# An antibody Fv against a PadR domain

A glutamate on a loop of the target sits among several heavy-chain side chains of the starting antibody. The target is the Transcription regulator PadR N-terminal domain-containing protein from Bacteroidota. All structures and outcomes here are computed predictions, not measurements.

Target sequence: MSEYSLGSLEETILVIVLMKEESYGVEIAKVYENHVKQSISLPAIHIVLKRLEKKGLVKSSFGEPTPERGGKRKKYYQGTPAGYRIAQELQQRRSEMWSLVPKTSLQYGLI

Starting Fv: VH: EVQLVESGGGLVQPGGSLRLSCAASGFSILEKFIHWVRQAPGKGLEWVAATNADKGVTTYADSVKGRFTISADTSKNTAYLQMNSLRAEDTAVYYCARVGLGLDNAFLYWGQGTLVTVSS VL: DIQMTQSPSSLSASVGDRVTITCRASQSIYNRLAWYQQKPGKAPKLLIYSDDDLLSGVPSRFSGSRSGTDFTLTISSLQPEDFATYYCQQNDKGYTFGQGTKVEIK

The predicted pose of the binder on its target:
Amino acid sequence: MSEYSLGSLEETILVIVLMKEESYGVEIAKVYENHVKQSISLPAIHIVLKRLEKKGLVKSSFGEPTPERGGKRKKYYQGTPAGYRIAQELQQRRSEMWSLVPKTSLQYGLI
Amino acid sequence: EVQLVESGGGLVQPGGSLRLSCAASGFSILEKFIHWVRQAPGKGLEWVAATNADKGVTTYADSVKGRFTISADTSKNTAYLQMNSLRAEDTAVYYCARVGLGLDNAFLYWGQGTLVTVSS
Amino acid sequence: DIQMTQSPSSLSASVGDRVTITCRASQSIYNRLAWYQQKPGKAPKLLIYSDDDLLSGVPSRFSGSRSGTDFTLTISSLQPEDFATYYCQQNDKGYTFGQGTKVEIK
Repeated sequence: MSEYSLGSLEETILVIVLMKEESYGVEIAKVYENHVKQSISLPAIHIVLKRLEKKGLVKSSFGEPTPERGGKRKKYYQGTPAGYRIAQELQQRRSEMWSLVPKTSLQYGLI
Repeated sequence: EVQLVESGGGLVQPGGSLRLSCAASGFSILEKFIHWVRQAPGKGLEWVAATNADKGVTTYADSVKGRFTISADTSKNTAYLQMNSLRAEDTAVYYCARVGLGLDNAFLYWGQGTLVTVSS
Repeated sequence: DIQMTQSPSSLSASVGDRVTITCRASQSIYNRLAWYQQKPGKAPKLLIYSDDDLLSGVPSRFSGSRSGTDFTLTISSLQPEDFATYYCQQNDKGYTFGQGTKVEIK
């Protein structure tokens, strides 16, 4: 629907959340830096996650407290059914647009 | 309270088919992925497949792609592993498993396993 | 594809010994490594997640550590009930288990 217009960073973070059943902000930042080859701040990750959650594409929950984490609950994120569907639709759209690029241009490096 | 119970294992000839079941209790299979992990006799563990019916996601190990199909029946809270074109190397105990909440995708819950023997 | 190379394949040790088991990832997986214990005829049992986080109820003699792509499970003082096979598992990109380490009590 209209609310699923995603910016490039939102789409990237959404895909990272979908890579795993659950993810934490620090983990998402690390995956982003490893694959995008650019640093990203934890506050920026959380702002994007909040936007994605507001759009219904991810959801957050708290894990169980453990002695190893000083008894504090860790906030984790998961994809929603809409999140998986929308990410797949965006990838399909991108693939369809690429199929329109003439092979001659790709072959001769014109792109 | 979380329990996973596998069933449907048995003896089957090469090229044959078998369907395994993983009945879940203590949680809804709409909430979590159900994973299949197998272990050949005397060998190590191998992840096989996973599904979540609500999210419409299925994934498979390369060793079983095209031969195995994972599915779920949410009304029975049960996941299935349909195994076709079975080979001797598919002989294993098949476990279903689920991650633990907040345990960084580690498998906290396991069923007891069901033995599949592929032998002529 | 991430491969997990586990060593040794087996070891024998006495009650009270310090035991170490090593698992090496073929590429960086950060801390996304779990350790499992499996006794004959039983399903695997989670011990450690996130390379060094001990699951509640697991004895404190078990610990995990990481140096780069090398991960270590340590049993500080081996007990008779620790006779089992131990598996590492990466969960950074899919799920891959090491081949296992059988710990035998002398």

Numbering is sequential along each chain. Antibody residues are marked VH or VL, and unmarked residues belong to the target. Each mutant is made from, and compared with, the best design so far, called the reference.

The glutamate is Glu21, contacted by VH Phe33, VH His35, VH Val99 and VH Asn105. VH Lys55 and VH Val57 rest on Tyr84, while CDR-L1 faces the helix bearing Glu27 and Lys30.

## The loop around Glu21

Q: What does VH Leu103Gly/VL Asp92Tyr, in CDR-H3 and CDR-L3, do to the starting design?

A: Predicted affinity rises, and this mutant becomes the reference. VH Leu103 only grazes Glu22 and Tyr24, whereas the glycine hydrogen-bonds to Glu22 through its backbone. VL Asp92 hardly reaches Lys20, but the tyrosine packs against both Lys20 and Val31. Elsewhere, VL Tyr95 gains a hydrogen bond to Glu21. A closer-fitting loop and a ring covering nonpolar surface could both contribute, and this pair cannot separate them.

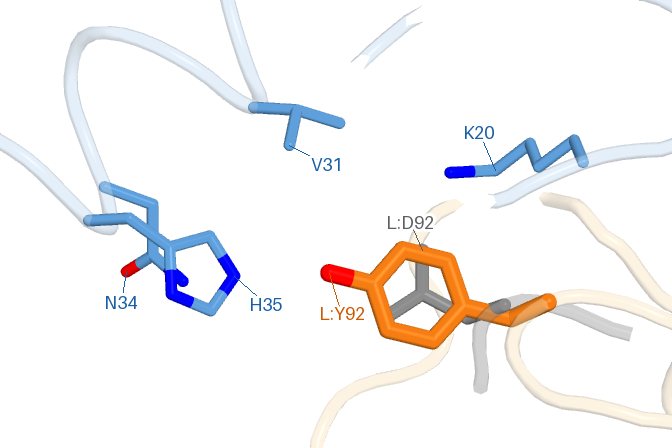
VL Asp92Tyr near Lys20, Val31, Asn34 and His35, with the old side chain in gray, the new one in orange and target residues in blue. Each close-up shows one of several predicted models, with close polar atoms joined by dashes; a bond that most other predictions lack is treated as absent in the text.

Q: How does VH Phe33Gly/VL Asn31Leu, in CDR-H1 and CDR-L1, compare?

A: Predicted affinity falls sharply, and the complex cannot be modelled with confidence. In the reference, VH Phe33 packs on Glu21 and hydrogen-bonds to it through the backbone, while VL Asn31 has no consistent target contact. Losing the ring is the likelier cause, since glycine offers no side chain to pack, but the VL swap may also matter.

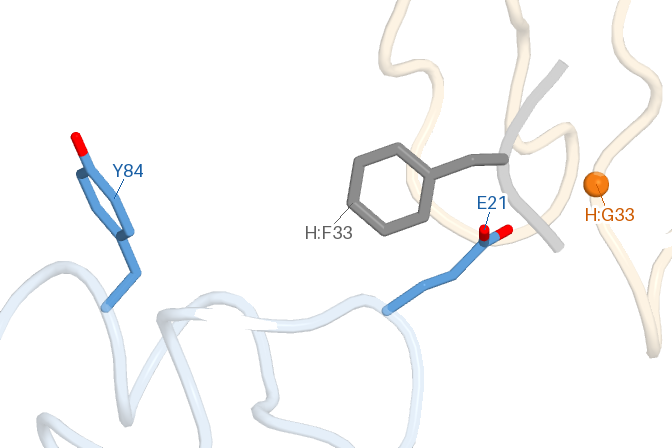
VH Phe33Gly, shown with Glu21 and Tyr84.

Q: What follows from VH Gly103Lys/VH Asn105Val, both in CDR-H3?

A: Predicted affinity is far lower, with no reliable binding arrangement. Both original residues hydrogen-bond to Glu22, VH Gly103 through its own backbone and VH Asn105 to the target's. Valine has no side-chain group for such a bond, and lysine may crowd the loop despite a charge that suits glutamate. Either could be responsible.

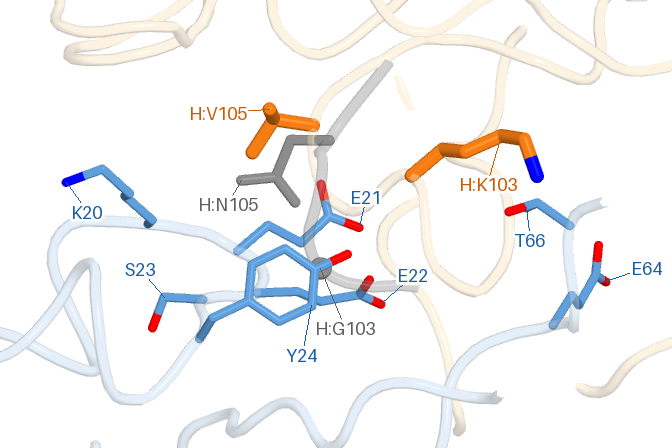
VH Gly103Lys/VH Asn105Val laid onto the reference pose, near Lys20, Glu21, Glu22 and Tyr24.

Q: How does the CDR-H1 mutant VH Lys32Ser/VH Phe33Tyr fare?

A: It is expected to hurt badly, and its placement on the target is uncertain. VH Lys32 forms a salt bridge with Glu22 that short, neutral serine cannot replace. Tyrosine keeps the ring that VH Phe33 lays against Glu21 but adds a hydroxyl, which needs room and a partner. The pair leaves open whether tyrosine alone would be tolerated.

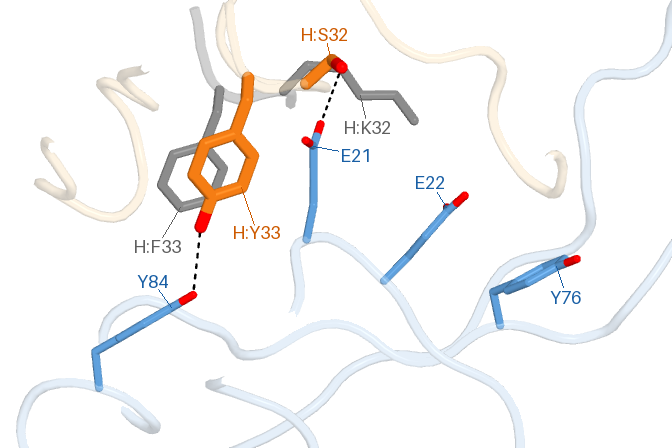
VH Lys32Ser/VH Phe33Tyr with Glu21, Glu22, Tyr76 and Tyr84.

Q: What about VH Lys32Glu/VL Asn31Ala?

A: Predicted affinity falls steeply, and no dependable model of the complex emerges. The VH swap replaces the salt-bridge partner of Glu22 with a like charge, which should repel it. Both mutants lacking VH Lys32 are consistent with a need for positive charge there. Each carries a second swap, however, and VL Asn31 could support its own loop without touching the target.

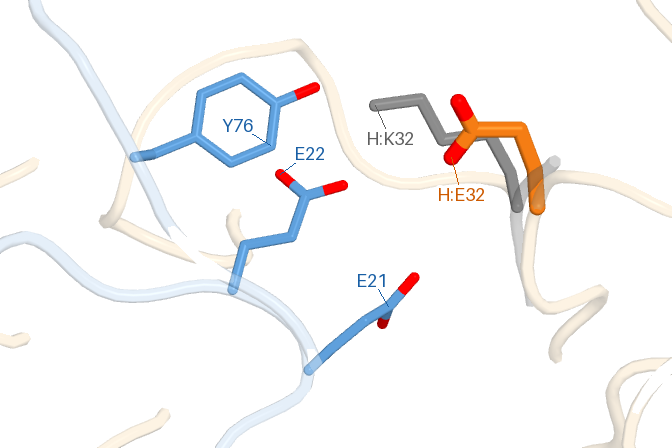
VH Lys32Glu laid onto the reference pose, beside Glu21, Glu22 and Tyr76.

## CDR-L1 and the Lys30 helix

Q: What is the effect of VL Ser28Leu/VL Tyr30Leu?

A: Predicted affinity is higher, so both swaps pass into the reference. VL Ser28 has no lasting target contact, and its replacement just brushes Asn34. VL Tyr30 only skims Lys30 and Asn34 at this stage, whereas leucine packs on Lys30, probably suiting the hydrocarbon stem of that lysine. Nearby, VL Tyr92 adds hydrogen bonds to Lys20 and Asn34. The gain may reflect better seating of the light chain, and neither swap can claim it alone.

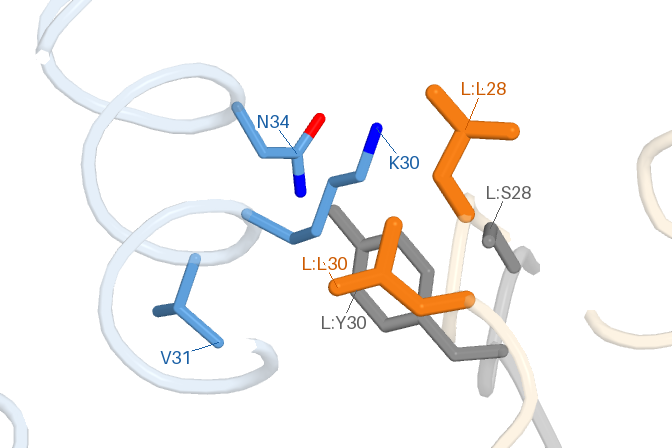
VL Ser28Leu/VL Tyr30Leu beside Lys30, Val31 and Asn34.

## CDR-H3 between Glu22 and Arg69

Q: What does VH Gly103Ser do on its own?

A: Predicted affinity falls. The glycine's backbone bond to Glu22 disappears, and serine finds no stable contact. Some neighbors gain contacts, but VL Tyr95 loses its bond to Glu21 and VL Tyr92 leaves Val31. Glycine can adopt backbone angles that other residues disfavor, which may be why even a small side chain disturbs the fit.

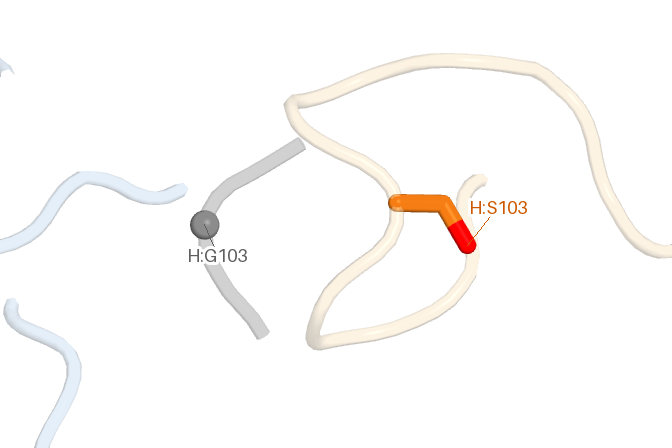
VH Gly103Ser, with the reference laid onto the mutant's pose and no target residue near enough to draw.

Q: How does VH Leu101Phe/VL Leu30Val compare with the reference?

A: Predicted affinity is lower. VH Leu101 packs on Thr66 and makes a backbone hydrogen bond to Arg69. Phenylalanine packs on Thr66 and Pro67 but lacks that bond. VL Val30 keeps the Lys30 contact and adds Val31 and Asn34, while VL Tyr95 loses its bond to Glu21. The wider packing may not repay the lost hydrogen bonds, though the cost cannot be assigned to one swap.

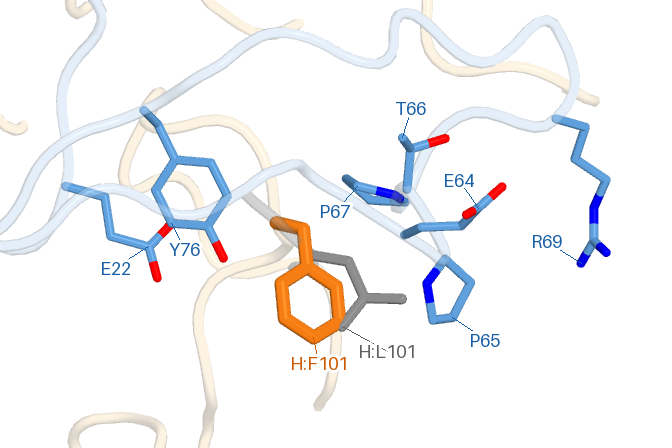
VH Leu101Phe among Glu22, Thr66, Pro67, Arg69 and Tyr76.

Q: What happens when VH Asn105Gln lengthens the side chain by one carbon?

A: The swap is expected to hurt. Asparagine hydrogen-bonds to the backbone of Glu22. Glutamine keeps that bond, adds another to the Glu21 backbone and packs on Lys20 and Glu21, so local contacts do not explain the result. The longer side chain may nudge the light chain, since VL Arg32 stops packing on Glu27 and VL Tyr92 on Val31.

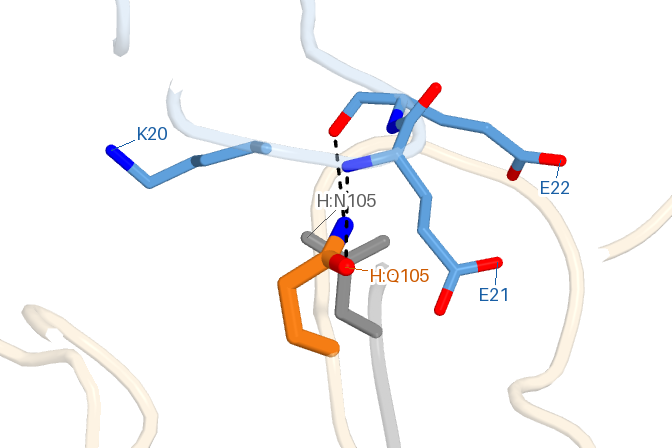
VH Asn105Gln next to Lys20, Glu21 and Glu22.

Q: What comes of VH Gly102Asp/VH Gly103Ser?

A: Predicted affinity falls a long way, leaving no trustworthy pose. In the reference, the backbone of VH Gly102 bonds to Tyr24 and Arg69, and that of VH Gly103 to Glu22. The serine alone costs less, so the aspartate appears to add to the damage. It may restrict the backbone or bring unwelcome charge to this glutamate-rich surface.

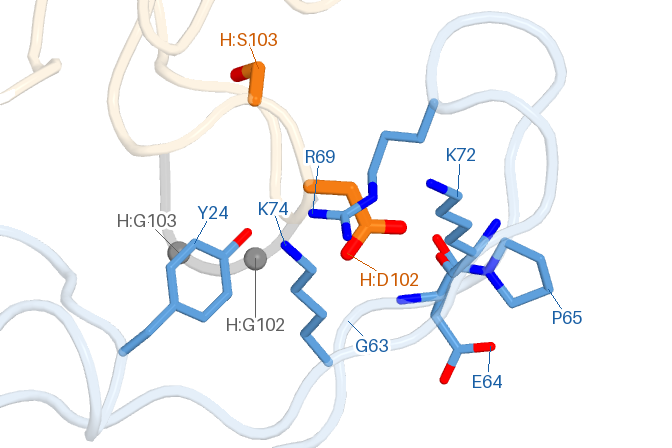
VH Gly102Asp/VH Gly103Ser laid onto the reference pose, near Tyr24, Glu64 and Arg69.

Q: What if VH Gly103Leu restores the starting residue?

A: Predicted affinity is lower. Leucine packs on Glu68 and Arg69 in place of the glycine's bond to Glu22. VH Gly102 picks up a bond to Glu22, but the VH Lys32 salt bridge and the VL Tyr95 bond to Glu21 both go. This isolated reversal suggests that glycine contributed to the gain in the first mutant.

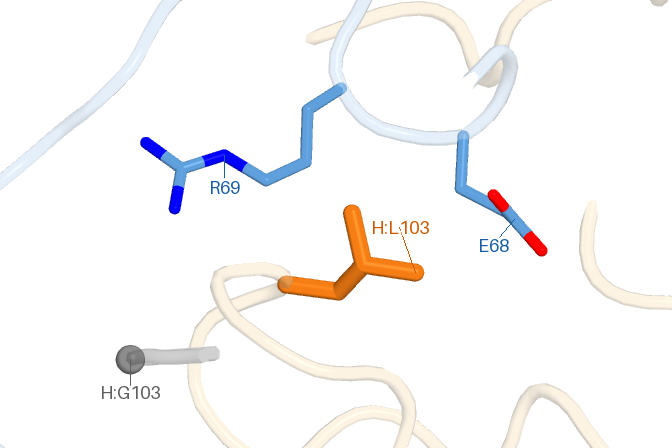
VH Gly103Leu with Glu68 and Arg69, the reference laid onto the mutant's pose.

Q: What does the charge reversal VH Asp104Arg do?

A: Predicted affinity is about the same, and the reference keeps its aspartate. That residue forms a salt bridge with Arg69. Arginine pairs with Glu68 instead, and also packs on and hydrogen-bonds to Tyr24. With opposite charges side by side on the target, one pairing seems to substitute for the other.

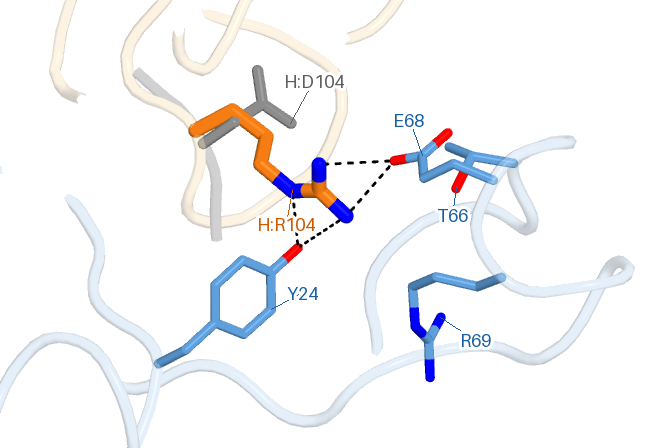
VH Asp104Arg among Tyr24, Thr66, Glu68 and Arg69.

## CDR-L1 at Glu27

Q: How does VL Arg32Leu fare?

A: Predicted affinity rises, making this mutant the reference. Arginine both packs on Glu27 and forms a salt bridge with it. Leucine keeps only the packing, and VL Asn91 gains a backbone hydrogen bond to Lys20. The salt bridge may be worth little, because pairing charges means stripping water from them. The arginine also lies close to the like charge of Lys20 in the starting model, so a neutral side chain may relieve repulsion.

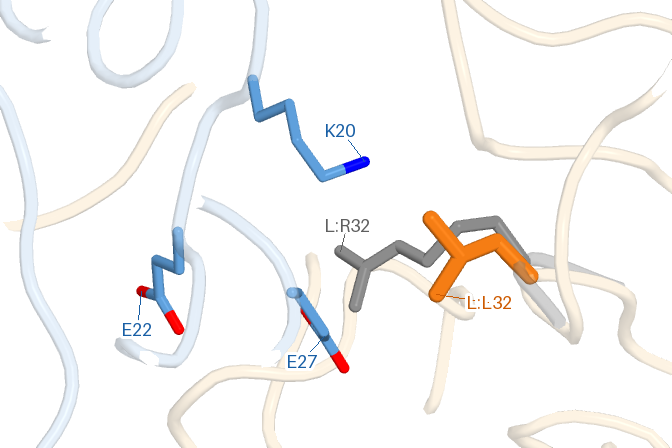
VL Arg32Leu with Lys20, Glu22 and Glu27.

## CDR-H3 beside Tyr24 and Glu64

Q: What is the result of VH Leu101Tyr?

A: The swap is expected to hurt. In the current reference, leucine only lightly touches Tyr24 and Glu64. Tyrosine packs on Glu64, but VH Asn105 stops packing on Glu22, and the bonds from VL Tyr92 to Lys20 and VL Tyr95 to Glu21 are lost. That last bond also goes in the phenylalanine mutant, suggesting that a ring here shifts the antibody's grip on the central loop.

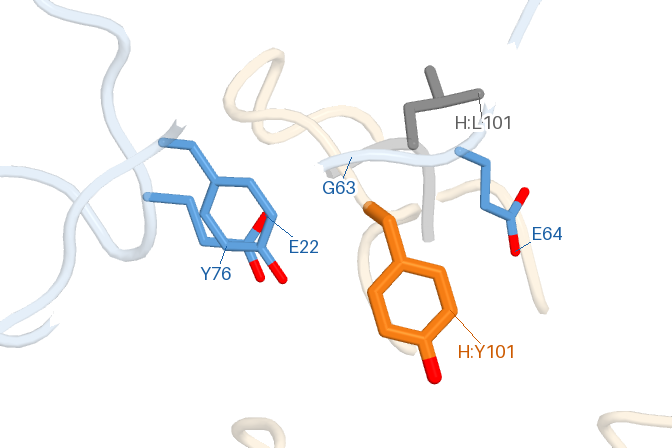
VH Leu101Tyr near Glu22, Gly63, Glu64 and Tyr76.

Q: How does VH Gly103Tyr compare?

A: Predicted affinity falls. The backbone bond to Glu22 gives way to glancing contacts with Thr66 and Arg69, and VL Tyr92 loses its hold on Met19 and Lys20. Serine, leucine and tyrosine all forfeit the same bond, which points to a need for glycine's compactness or backbone freedom.

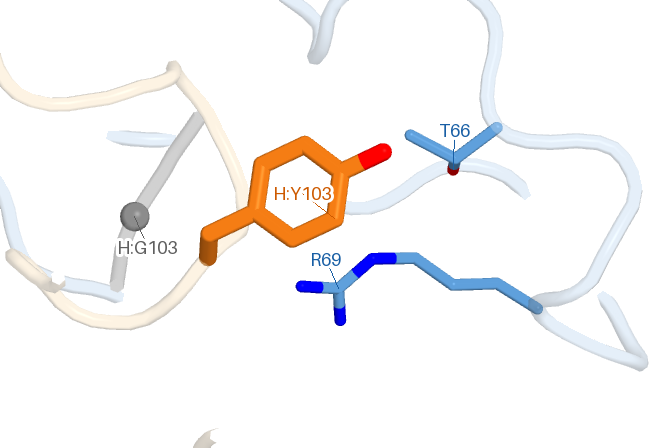
VH Gly103Tyr with Thr66 and Arg69, the reference laid onto the mutant's pose.

Q: What does VH Leu101Ile/VH Gly103Pro do?

A: Predicted affinity is lower. Isoleucine trades the leucine's light contacts for equally faint ones, including Glu22, Arg69 and Tyr76. Proline packs on Glu22, Ser23, Tyr24 and Tyr76, but has no backbone NH to donate, and the bond to Glu22 is gone. VH Gly102 also loses its bond to Tyr24. A stiffened loop is a plausible cause, although the isoleucine may share the blame.

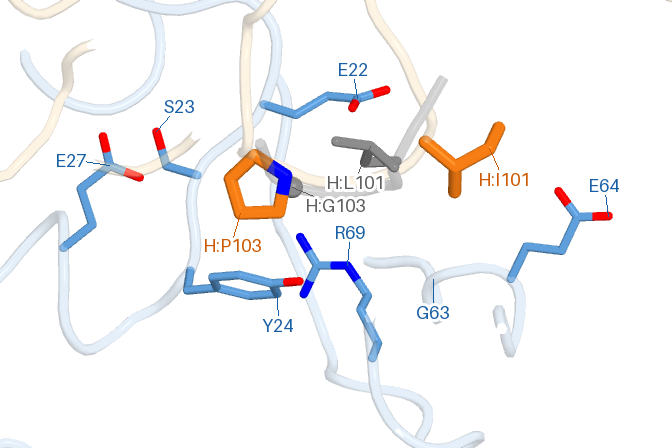
VH Leu101Ile/VH Gly103Pro among Glu22, Ser23, Tyr24, Glu64 and Arg69.

## The whole interface

The best design carries VH Leu103Gly/VL Ser28Leu/VL Tyr30Leu/VL Arg32Leu/VL Asp92Tyr. Its predicted affinity is far higher than that of the start, and its interface is modelled with confidence.

Final Fv: VH: EVQLVESGGGLVQPGGSLRLSCAASGFSILEKFIHWVRQAPGKGLEWVAATNADKGVTTYADSVKGRFTISADTSKNTAYLQMNSLRAEDTAVYYCARVGLGGDNAFLYWGQGTLVTVSS VL: DIQMTQSPSSLSASVGDRVTITCRASQLILNLLAWYQQKPGKAPKLLIYSDDDLLSGVPSRFSGSRSGTDFTLTISSLQPEDFATYYCQQNYKGYTFGQGTKVEIK

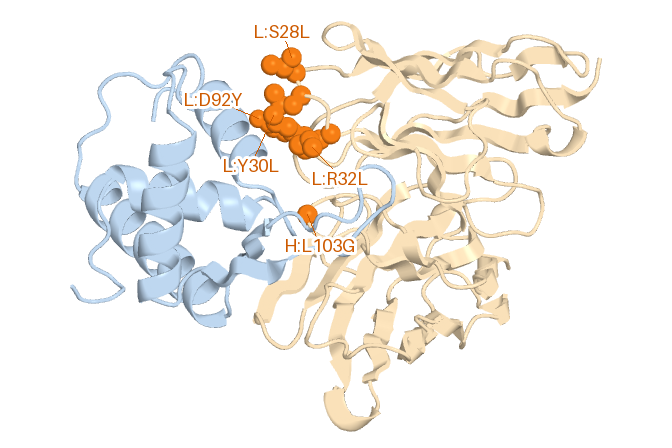
The final complex, with the target in pale blue, the Fv in pale orange and side chains that differ from the start as orange spheres.

The predictions favor a close grip on the loop from Lys20 to Tyr24. Glu21 takes packing from VH Phe33 and VH Val99, and hydrogen bonds from VH His35 and VL Tyr95. Glu22 pairs with the positive VH Lys32 and the short amide of VH Asn105. Glycines at VH 102 and 103 present their backbone to Tyr24 and Glu22. Of these positions, only VH 103 and 105 are tested by single swaps.

On the helical side, the models favor leucines at VL 30 and 32, against Lys30 and Glu27. They also favor tyrosine at VL 92, which packs on Met19, Val31 and His35 and hydrogen-bonds to Lys20, Asn34 and His35. VH Lys55 and VH Val57, left unchanged, cover Tyr84, and VH 104 accepts aspartate or arginine.

The predictions disfavor side chains at VH 103, aromatic rings at VH 101, a longer amide at VH 105 and, less certainly, changes to VH Lys32, VH Phe33 or VH Gly102. Extra packing elsewhere is not expected to help when it costs hydrogen bonds to the Glu21 loop.